Nanobody variants against an Actinomycetes pyridoxamine 5'-phosphate oxidase N-terminal domain-containing protein

Target sequence: MSATSALGGAQAAFVERARVARLGTTMLDGTPHVVPVCPVLDLDRIVIASAFDRKIANIRDNPAVCVAFDEYSDDWDHGLFQVIVYGDAYLVESGPEFDRDAALLNEKFPQYAVSAYPIEVGSTVIIEIRIVRVSSFGL

Starting nanobody (VHH) sequence: QLQLVESGGGLVQAGGSMRLSCAASGSFTGVNVGWHRQAPGKQRELVAAIVDEDTKYDDSVKGRFTISRDNTKNTVYLQMNSLKVEDTAVYYCARLVSFPGLRAYWGQGTQVTVSS

The two are predicted to dock like this:
Amino acid sequence: MSATSALGGAQAAFVERARVARLGTTMLDGTPHVVPVCPVLDLDRIVIASAFDRKIANIRDNPAVCVAFDEYSDDWDHGLFQVIVYGDAYLVESGPEFDRDAALLNEKFPQYAVSAYPIEVGSTVIIEIRIVRVSSFGL
Amino acid sequence: QLQLVESGGGLVQAGGSMRLSCAASGSFTGVNVGWHRQAPGKQRELVAAIVDEDTKYDDSVKGRFTISRDNTKNTVYLQMNSLKVEDTAVYYCARLVSFPGLRAYWGQGTQVTVSS
Repeated sequence: MSATSALGGAQAAFVERARVARLGTTMLDGTPHVVPVCPVLDLDRIVIASAFDRKIANIRDNPAVCVAFDEYSDDWDHGLFQVIVYGDAYLVESGPEFDRDAALLNEKFPQYAVSAYPIEVGSTVIIEIRIVRVSSFGL
Repeated sequence: QLQLVESGGGLVQAGGSMRLSCAASGSFTGVNVGWHRQAPGKQRELVAAIVDEDTKYDDSVKGRFTISRDNTKNTVYLQMNSLKVEDTAVYYCARLVSFPGLRAYWGQGTQVTVSS
């Protein structure tokens, strides 16, 4: 068994439940870029579907990324939760890896399969983020 | 909602050139904009996309088509050279977004017909 589990059980469950996370990437001039994404956790990877846009261009130049997961409530003593994932992003545009990732995305977000712009080779870029390290709060 | 209007289509002979325009009702600055096409009986496919200075092209059009934008006119262009009969399609300009899921905001389309 390789050391692939950077997330503890509670952290993994929290990340698996998340419908939205915030993906941080870096522009060439060092400017941070942060956007919401719909993530899927698959073992030690986070998988995201994307159009060709700023985050894809940023990842091509610098694969270092972070992903923030949070849950807020007004109960600041017991109802605040956060996981920050630091990782390396890889872009998948076609092939068996694309097909496998698309299936995972369609399973968690069936809205992709019935949308006017489904996950498709040629128009979708899939981001695979290999988790390198994690910080968390409340878990 | 950003409105997109395509223009510039028509009939052209194989080997010819044509430029399509996509005028937007508001700013394109910082937005993913793409050209897609749909031939009769086929699914719509991405042809070219641009975000700032970064571009992506389908392999079938690389070296022949060029996407560009003029932010002062809120217009994106598709320059099509060395046209082939296979390029015959309705061409759509679209603003593409990735959240909450993949979505496209389409124009009405402009017909390009390449005759042999």

The site included a target strand and loop running from Ala49 to Asp53, followed by helical Arg54 and Lys55. It also took in Tyr112 and Tyr117, and a largely nonpolar patch of Val20 and Val35 to Cys38. Residues are numbered sequentially along each chain, without an antibody numbering scheme. All structures and binding effects described here were predicted by computation, and none was measured in an experiment.

The first design carried F99M in CDR3, where the binder's Phe99 had rested against target Val20, Pro36, Val37 and Cys38. The modelled interface deteriorated relative to the start. The variant could not be placed reliably, so its contacts were unknown, but a flexible methionine may have covered the patch less well than the ring.

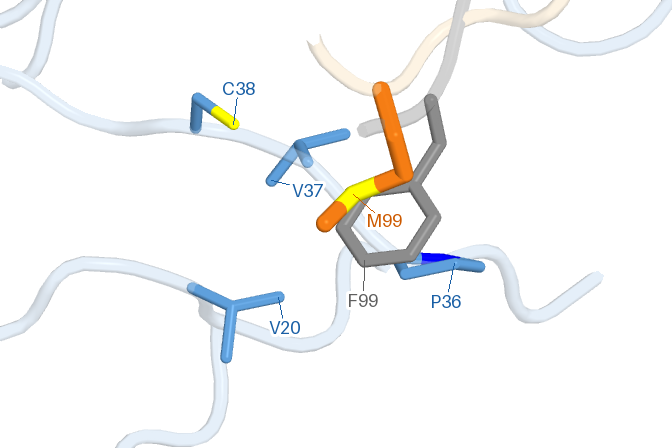
F99M, with the old side chain in gray, the new one in orange and target Val20, Pro36, Val37 and Cys38 in blue. Here and below, any dashes link polar atoms that lie close in one sampled model; the text counts only contacts that most of the models share.

F99L put leucine in place of the same ring on the same patch. Again the modelled interface deteriorated, and the start remained the running best. No dependable pose emerged, suggesting that nonpolar character alone was not enough in this sequence background.

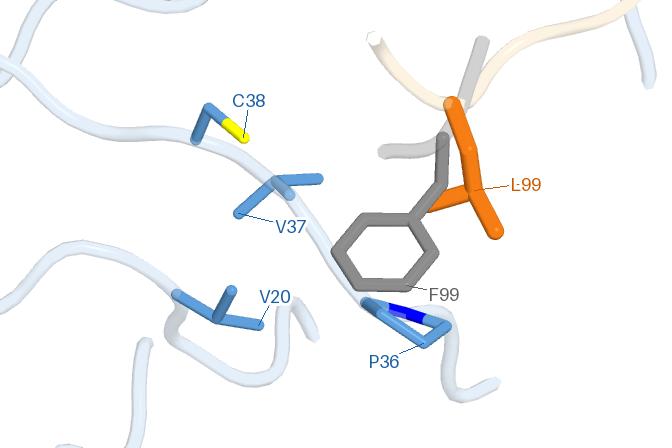
F99L beside target Val20, Pro36, Val37 and Cys38.

N32Y replaced a CDR1 asparagine that had hydrogen-bonded to the backbone of target Phe52 and touched Asp53. The modelled interface improved, making this design the running best. Tyr32 lay against target Ala51, Phe52 and Asp53. Its broader surface probably outweighed the loss of both that hydrogen bond and one between binder Ser98 and target Lys55.

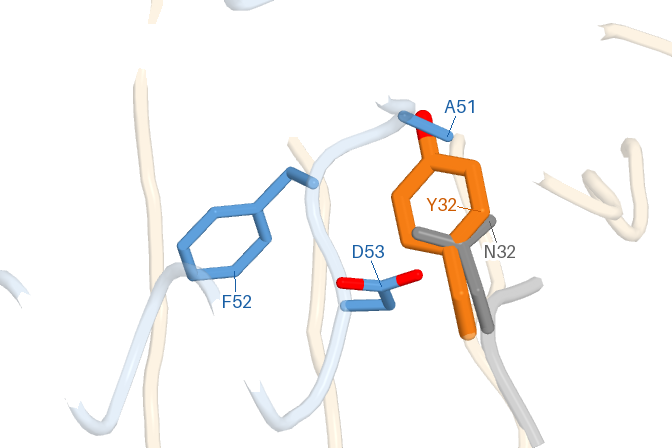
N32Y with target Ala51, Phe52 and Asp53.

With Tyr32 retained, F99I exchanged the binder's ring on the nonpolar patch for isoleucine. A large deterioration of the modelled interface followed. The binding pose was uncertain, though branching close to the backbone may have suited this loop poorly.

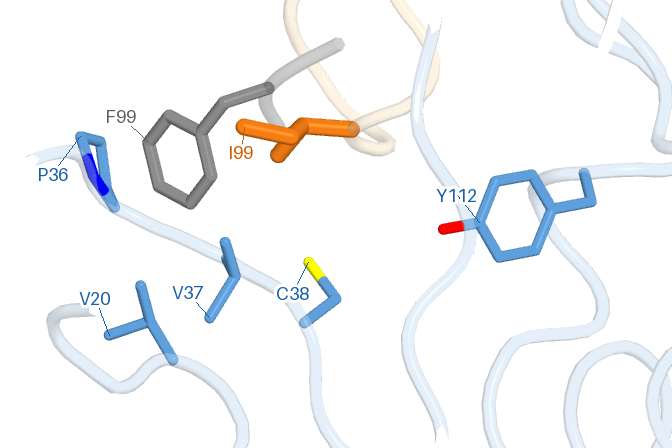
F99I near target Val20, Pro36, Val37, Cys38 and Tyr112.

S98R altered a CDR3 serine that had hydrogen-bonded to target Ser50, Asp53 and the backbone of Ala51. The modelled interface deteriorated sharply, and no reliable placement was found. Arginine was probably too long to reproduce the close polar contacts of a small hydroxyl group.

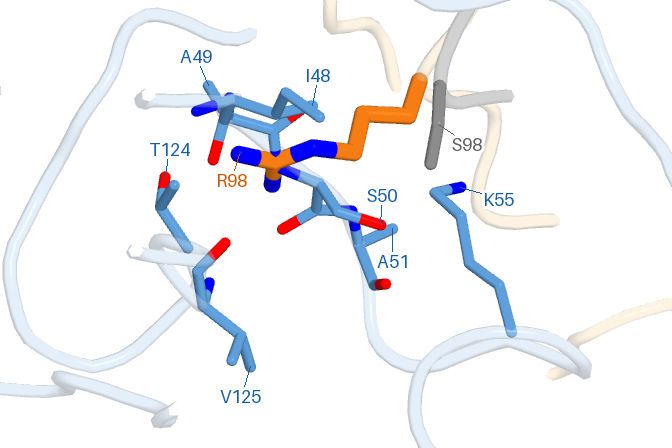
S98R laid onto the earlier design's pose, among target Ala49, Ser50, Ala51, Lys55 and Thr124.

The next design combined F28I, T29I, Y32S and F99L. Binder Phe28 and Thr29 had made no consistent target contact, while Tyr32 had covered target Ala51 to Asp53 and Phe99 the nonpolar patch. The modelled interface improved greatly, and all four substitutions passed into the running best. Ser32 hydrogen-bonded to the backbone of target Phe52 and touched Asp53, and Leu99 met target Val35 and Pro36. Binder Leu102 lost contact with target Ala49, Ile119 and Thr124. The gain could not be assigned to any one substitution. Since F99L alone had been unfavorable, either its effect depended on its surroundings or the other changes outweighed its cost.

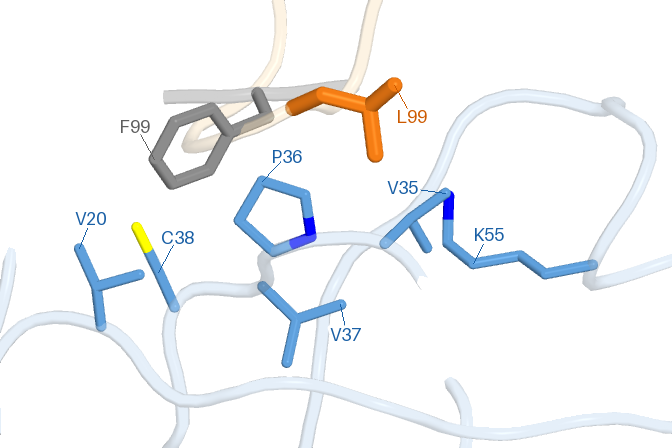
F99L with target Val20, Val35 to Cys38, and Lys55.

S32G, V51Y, S98A and R103T were then made together. Binder Ser32 had bonded to the target's Phe52 backbone, and Val51 in CDR2 had sat against target Phe52, Asp53 and Arg54. In CDR3, Ser98 had bonded to target Ser50, Asp53 and Lys55, and Arg103 had grazed target Tyr117. This set made the modelled interface deteriorate severely and left the pose unresolved. Removal of two bonding hydroxyls and crowding by the tyrosine were both plausible causes.

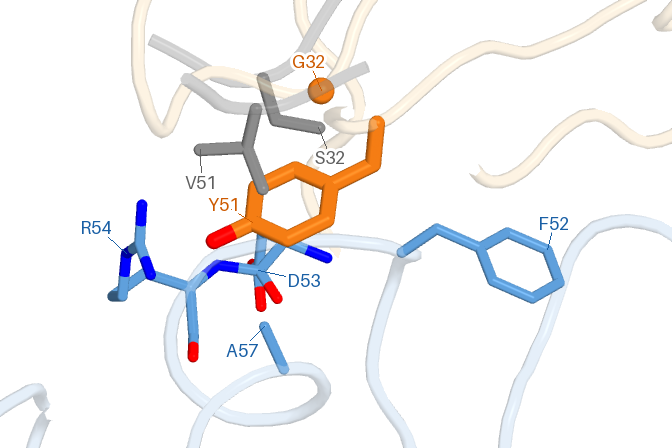
V51Y and S32G beside target Phe52, Asp53, Arg54 and Ala57.

Another design joined I28F, K56R, R103P and A104G. Binder Ile28 had no regular target partner, whereas Lys56 in CDR2 had leaned on target Phe52 and formed a salt bridge with Glu93. Binder Ala104 and, faintly, Arg103 had touched target Tyr117. The modelled interface deteriorated greatly, with no trustworthy pose. Adjacent proline and glycine residues might have reshaped CDR3, but their effect was not isolated.

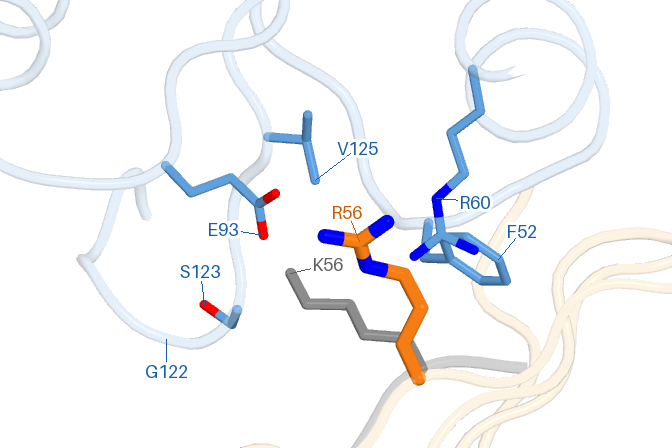
K56R superimposed on the earlier design's pose, with target Phe52, Arg60, Glu93 and Ser123.

D52Y substituted tyrosine for a CDR2 aspartate that had formed a salt bridge with target Arg54. The result was a steep deterioration of the modelled interface. New contacts could not be established, but a bulky neutral ring presumably could not replace the charge pairing.

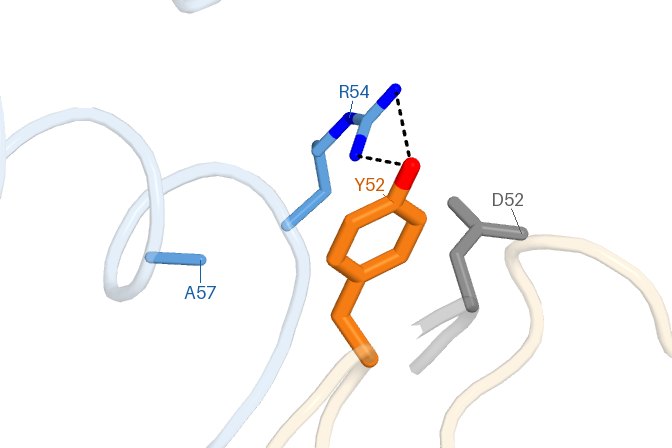
D52Y next to target Arg54 and Ala57.

L102I changed the branching of a CDR3 residue that had nestled against target Ser50, Ala51, Tyr112 and Tyr117. The modelled interface was essentially unchanged, and the running best kept leucine. Ile102 touched target Ala49 instead of Ala51 and held the other contacts, while binder Asp54 came near the like-charged target Asp61. This spot appeared to accept either isomer.

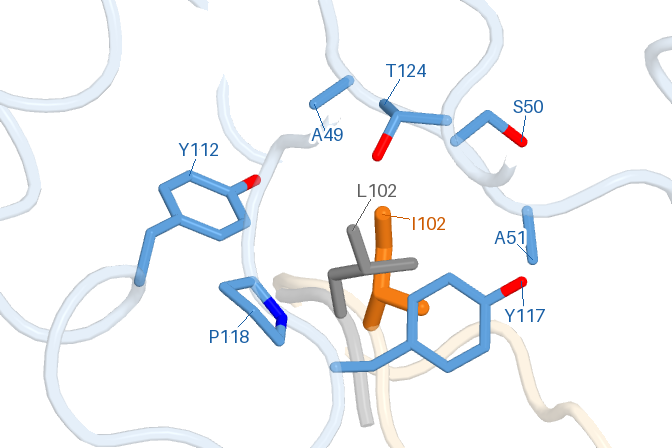
L102I among target Ala49, Ser50, Ala51, Tyr112 and Tyr117.

S32Q lengthened the CDR1 side chain that had bonded to the target's Phe52 backbone and touched Asp53. Here the modelled interface deteriorated markedly. Gln32 kept only the Asp53 contact. Binder His36 lost its hold on target Tyr117, and binder Asp54 left target Phe52, although binder Val51 gained a backbone hydrogen bond to target Arg54. Size alone was an unlikely cause, because tyrosine had fitted earlier. Asparagine, tyrosine and serine had each engaged target Phe52, and glutamine's failure to do so may have mattered.

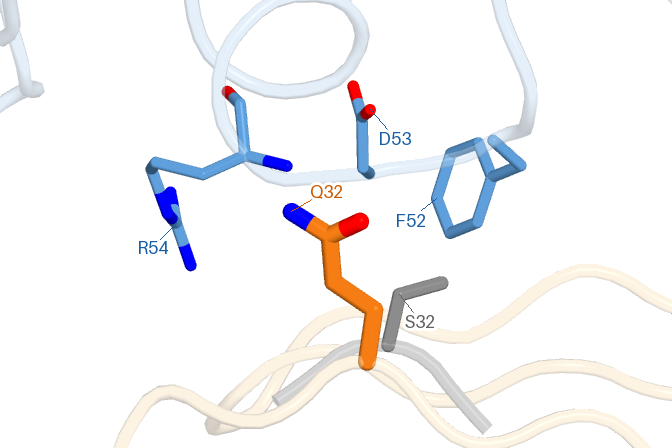
S32Q with target Phe52, Asp53 and Arg54.

R103G removed a CDR3 side chain at a position that had only brushed target Tyr117. The modelled interface deteriorated. Binder Gly103 and Ala104 made backbone hydrogen bonds to that tyrosine, and binder Val97 also reached it, but framework His36 lost both its bond and its packing there. Binder Asp54 parted from target Phe52 and approached Asp61. A more flexible loop may have traded useful contacts for less useful ones.

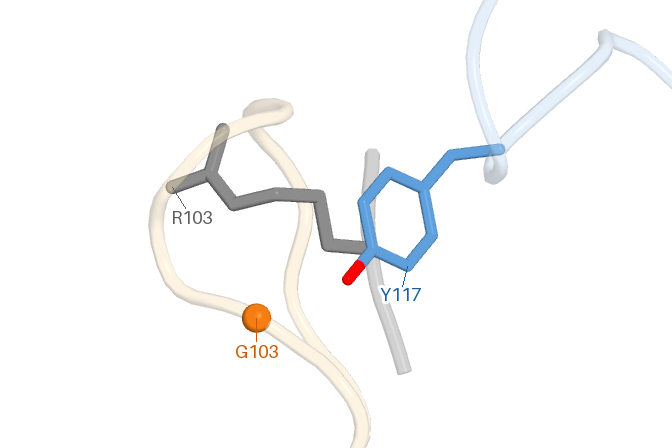
R103G and target Tyr117, with the old binder laid onto the new pose.

I50E, V51L, D54G and L99T came as a group. In CDR2, Ile50 had skimmed target Phe52, Val51 had contacted target Phe52 to Arg54, and Asp54 had paired with target Arg54 while touching Phe52 and Ala57. Binder Leu99 had rested on target Val35 and Pro36. The modelled interface deteriorated heavily, and the binder had no settled position. Losing a salt bridge and putting polar groups beside nonpolar surfaces could both have contributed.

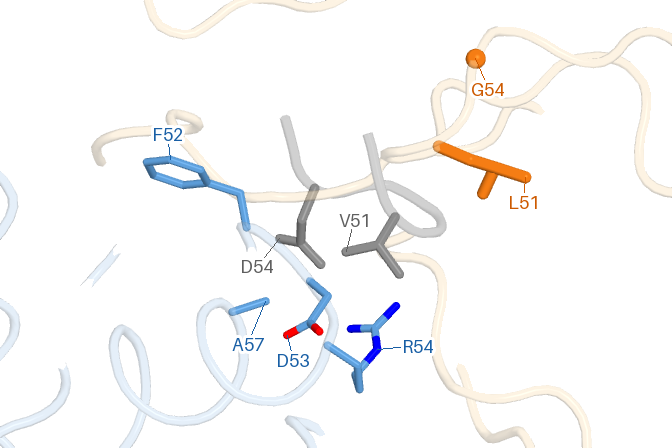
V51L and D54G near target Phe52, Asp53, Arg54 and Ala57.

D52K, T55K, P100V and L102Y spanned CDR2 and CDR3. Binder Asp52 had paired with target Arg54, and binder Thr55 had made a backbone hydrogen bond to target Arg60. In CDR3, Pro100 had touched target Val20, and Leu102 had met target Ser50, Ala51, Tyr112 and Tyr117. Deterioration of the modelled interface was large, with no credible pose. Repulsion between the new lysines and the target's arginines was one possibility, and a distorted or crowded CDR3 another.

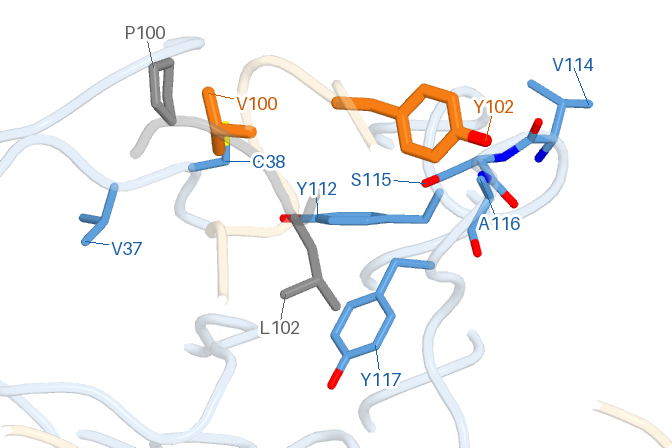
L102Y and P100V laid onto the earlier design's pose, with target Val37, Cys38, Tyr112 and Tyr117.

V33I enlarged a CDR1 residue that had no persistent contact with the target. The modelled interface improved, and the design became the running best. Ile33 made no steady contact either, but binder Leu102 regained target Ile119, and binder Asp54 drew near target Asp61. The contacts did not clearly explain the gain, which may have come from packing within the nanobody.

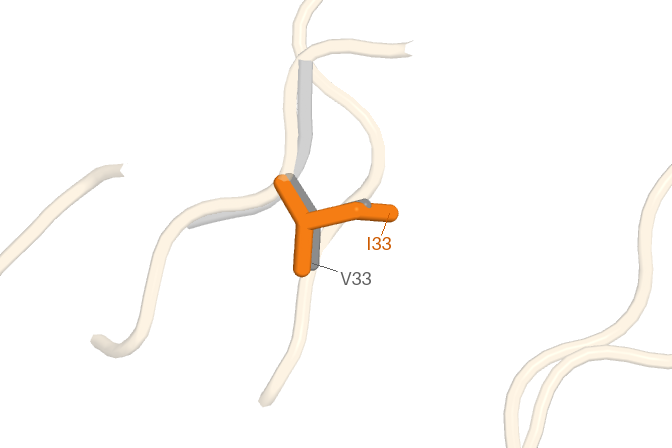
V33I, with no target residue close enough to be drawn.

I29T returned another CDR1 position without a steady target partner to its starting threonine. With this reversal the modelled interface deteriorated. Thr29 also lacked a regular target contact, so the preference for isoleucine was presumably indirect, perhaps through loop shape. This suggested that T29I had contributed to the earlier combined gain.

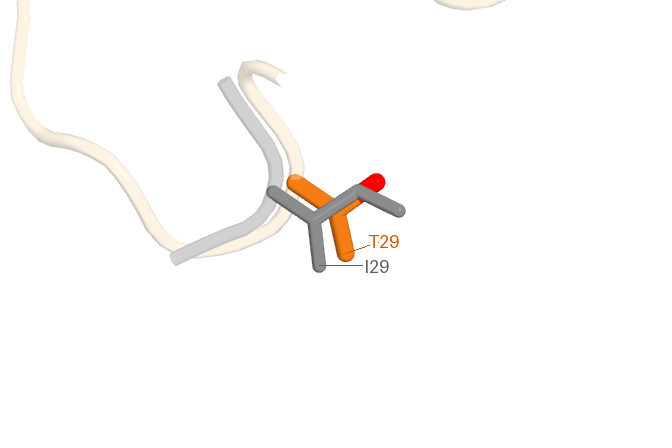
I29T, with no target residue near enough to show.

The best design overall was the one that added V33I. It differed from the start by F28I, T29I, N32S, V33I and F99L, and its modelled interface was greatly improved and confidently predicted.

Final sequence: QLQLVESGGGLVQAGGSMRLSCAASGSIIGVSIGWHRQAPGKQRELVAAIVDEDTKYDDSVKGRFTISRDNTKNTVYLQMNSLKVEDTAVYYCARLVSLPGLRAYWGQGTQVTVSS

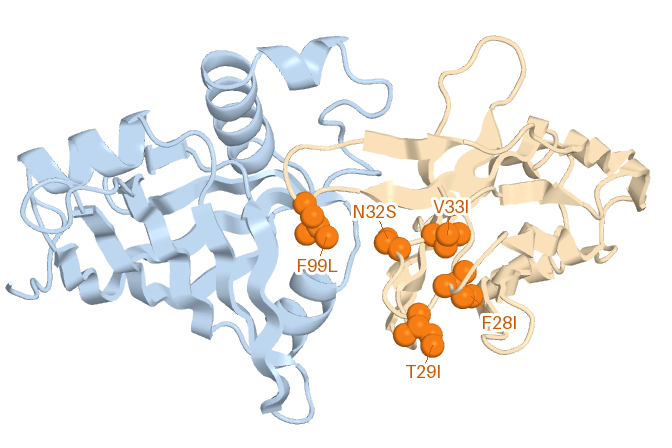
The whole final complex, with the target in pale blue, the binder in pale orange and side chains that differ from the start as orange spheres.

Taken together, the predictions favored a binder with small hydrogen-bonding side chains at positions 32 and 98, facing the target's Ser50 to Lys55 stretch. They favored keeping the binder's acidic Asp52 and Asp54 at target Arg54, with Val51 and Lys56 against target Phe52, although of these only Asp52 was tested alone. Binder position 102 suited leucine or isoleucine beside target Tyr112 and Tyr117, and framework His36 held Tyr117 in the best design. Binder Leu99 and Pro100 covered the nonpolar strand, with leucine succeeding only alongside the CDR1 changes, while isoleucines at 29 and 33 appeared to help indirectly. The predictions disfavored arginine at binder position 98, glutamine at 32, tyrosine at 52, glycine at 103 and, in the backgrounds tried, methionine or isoleucine at 99.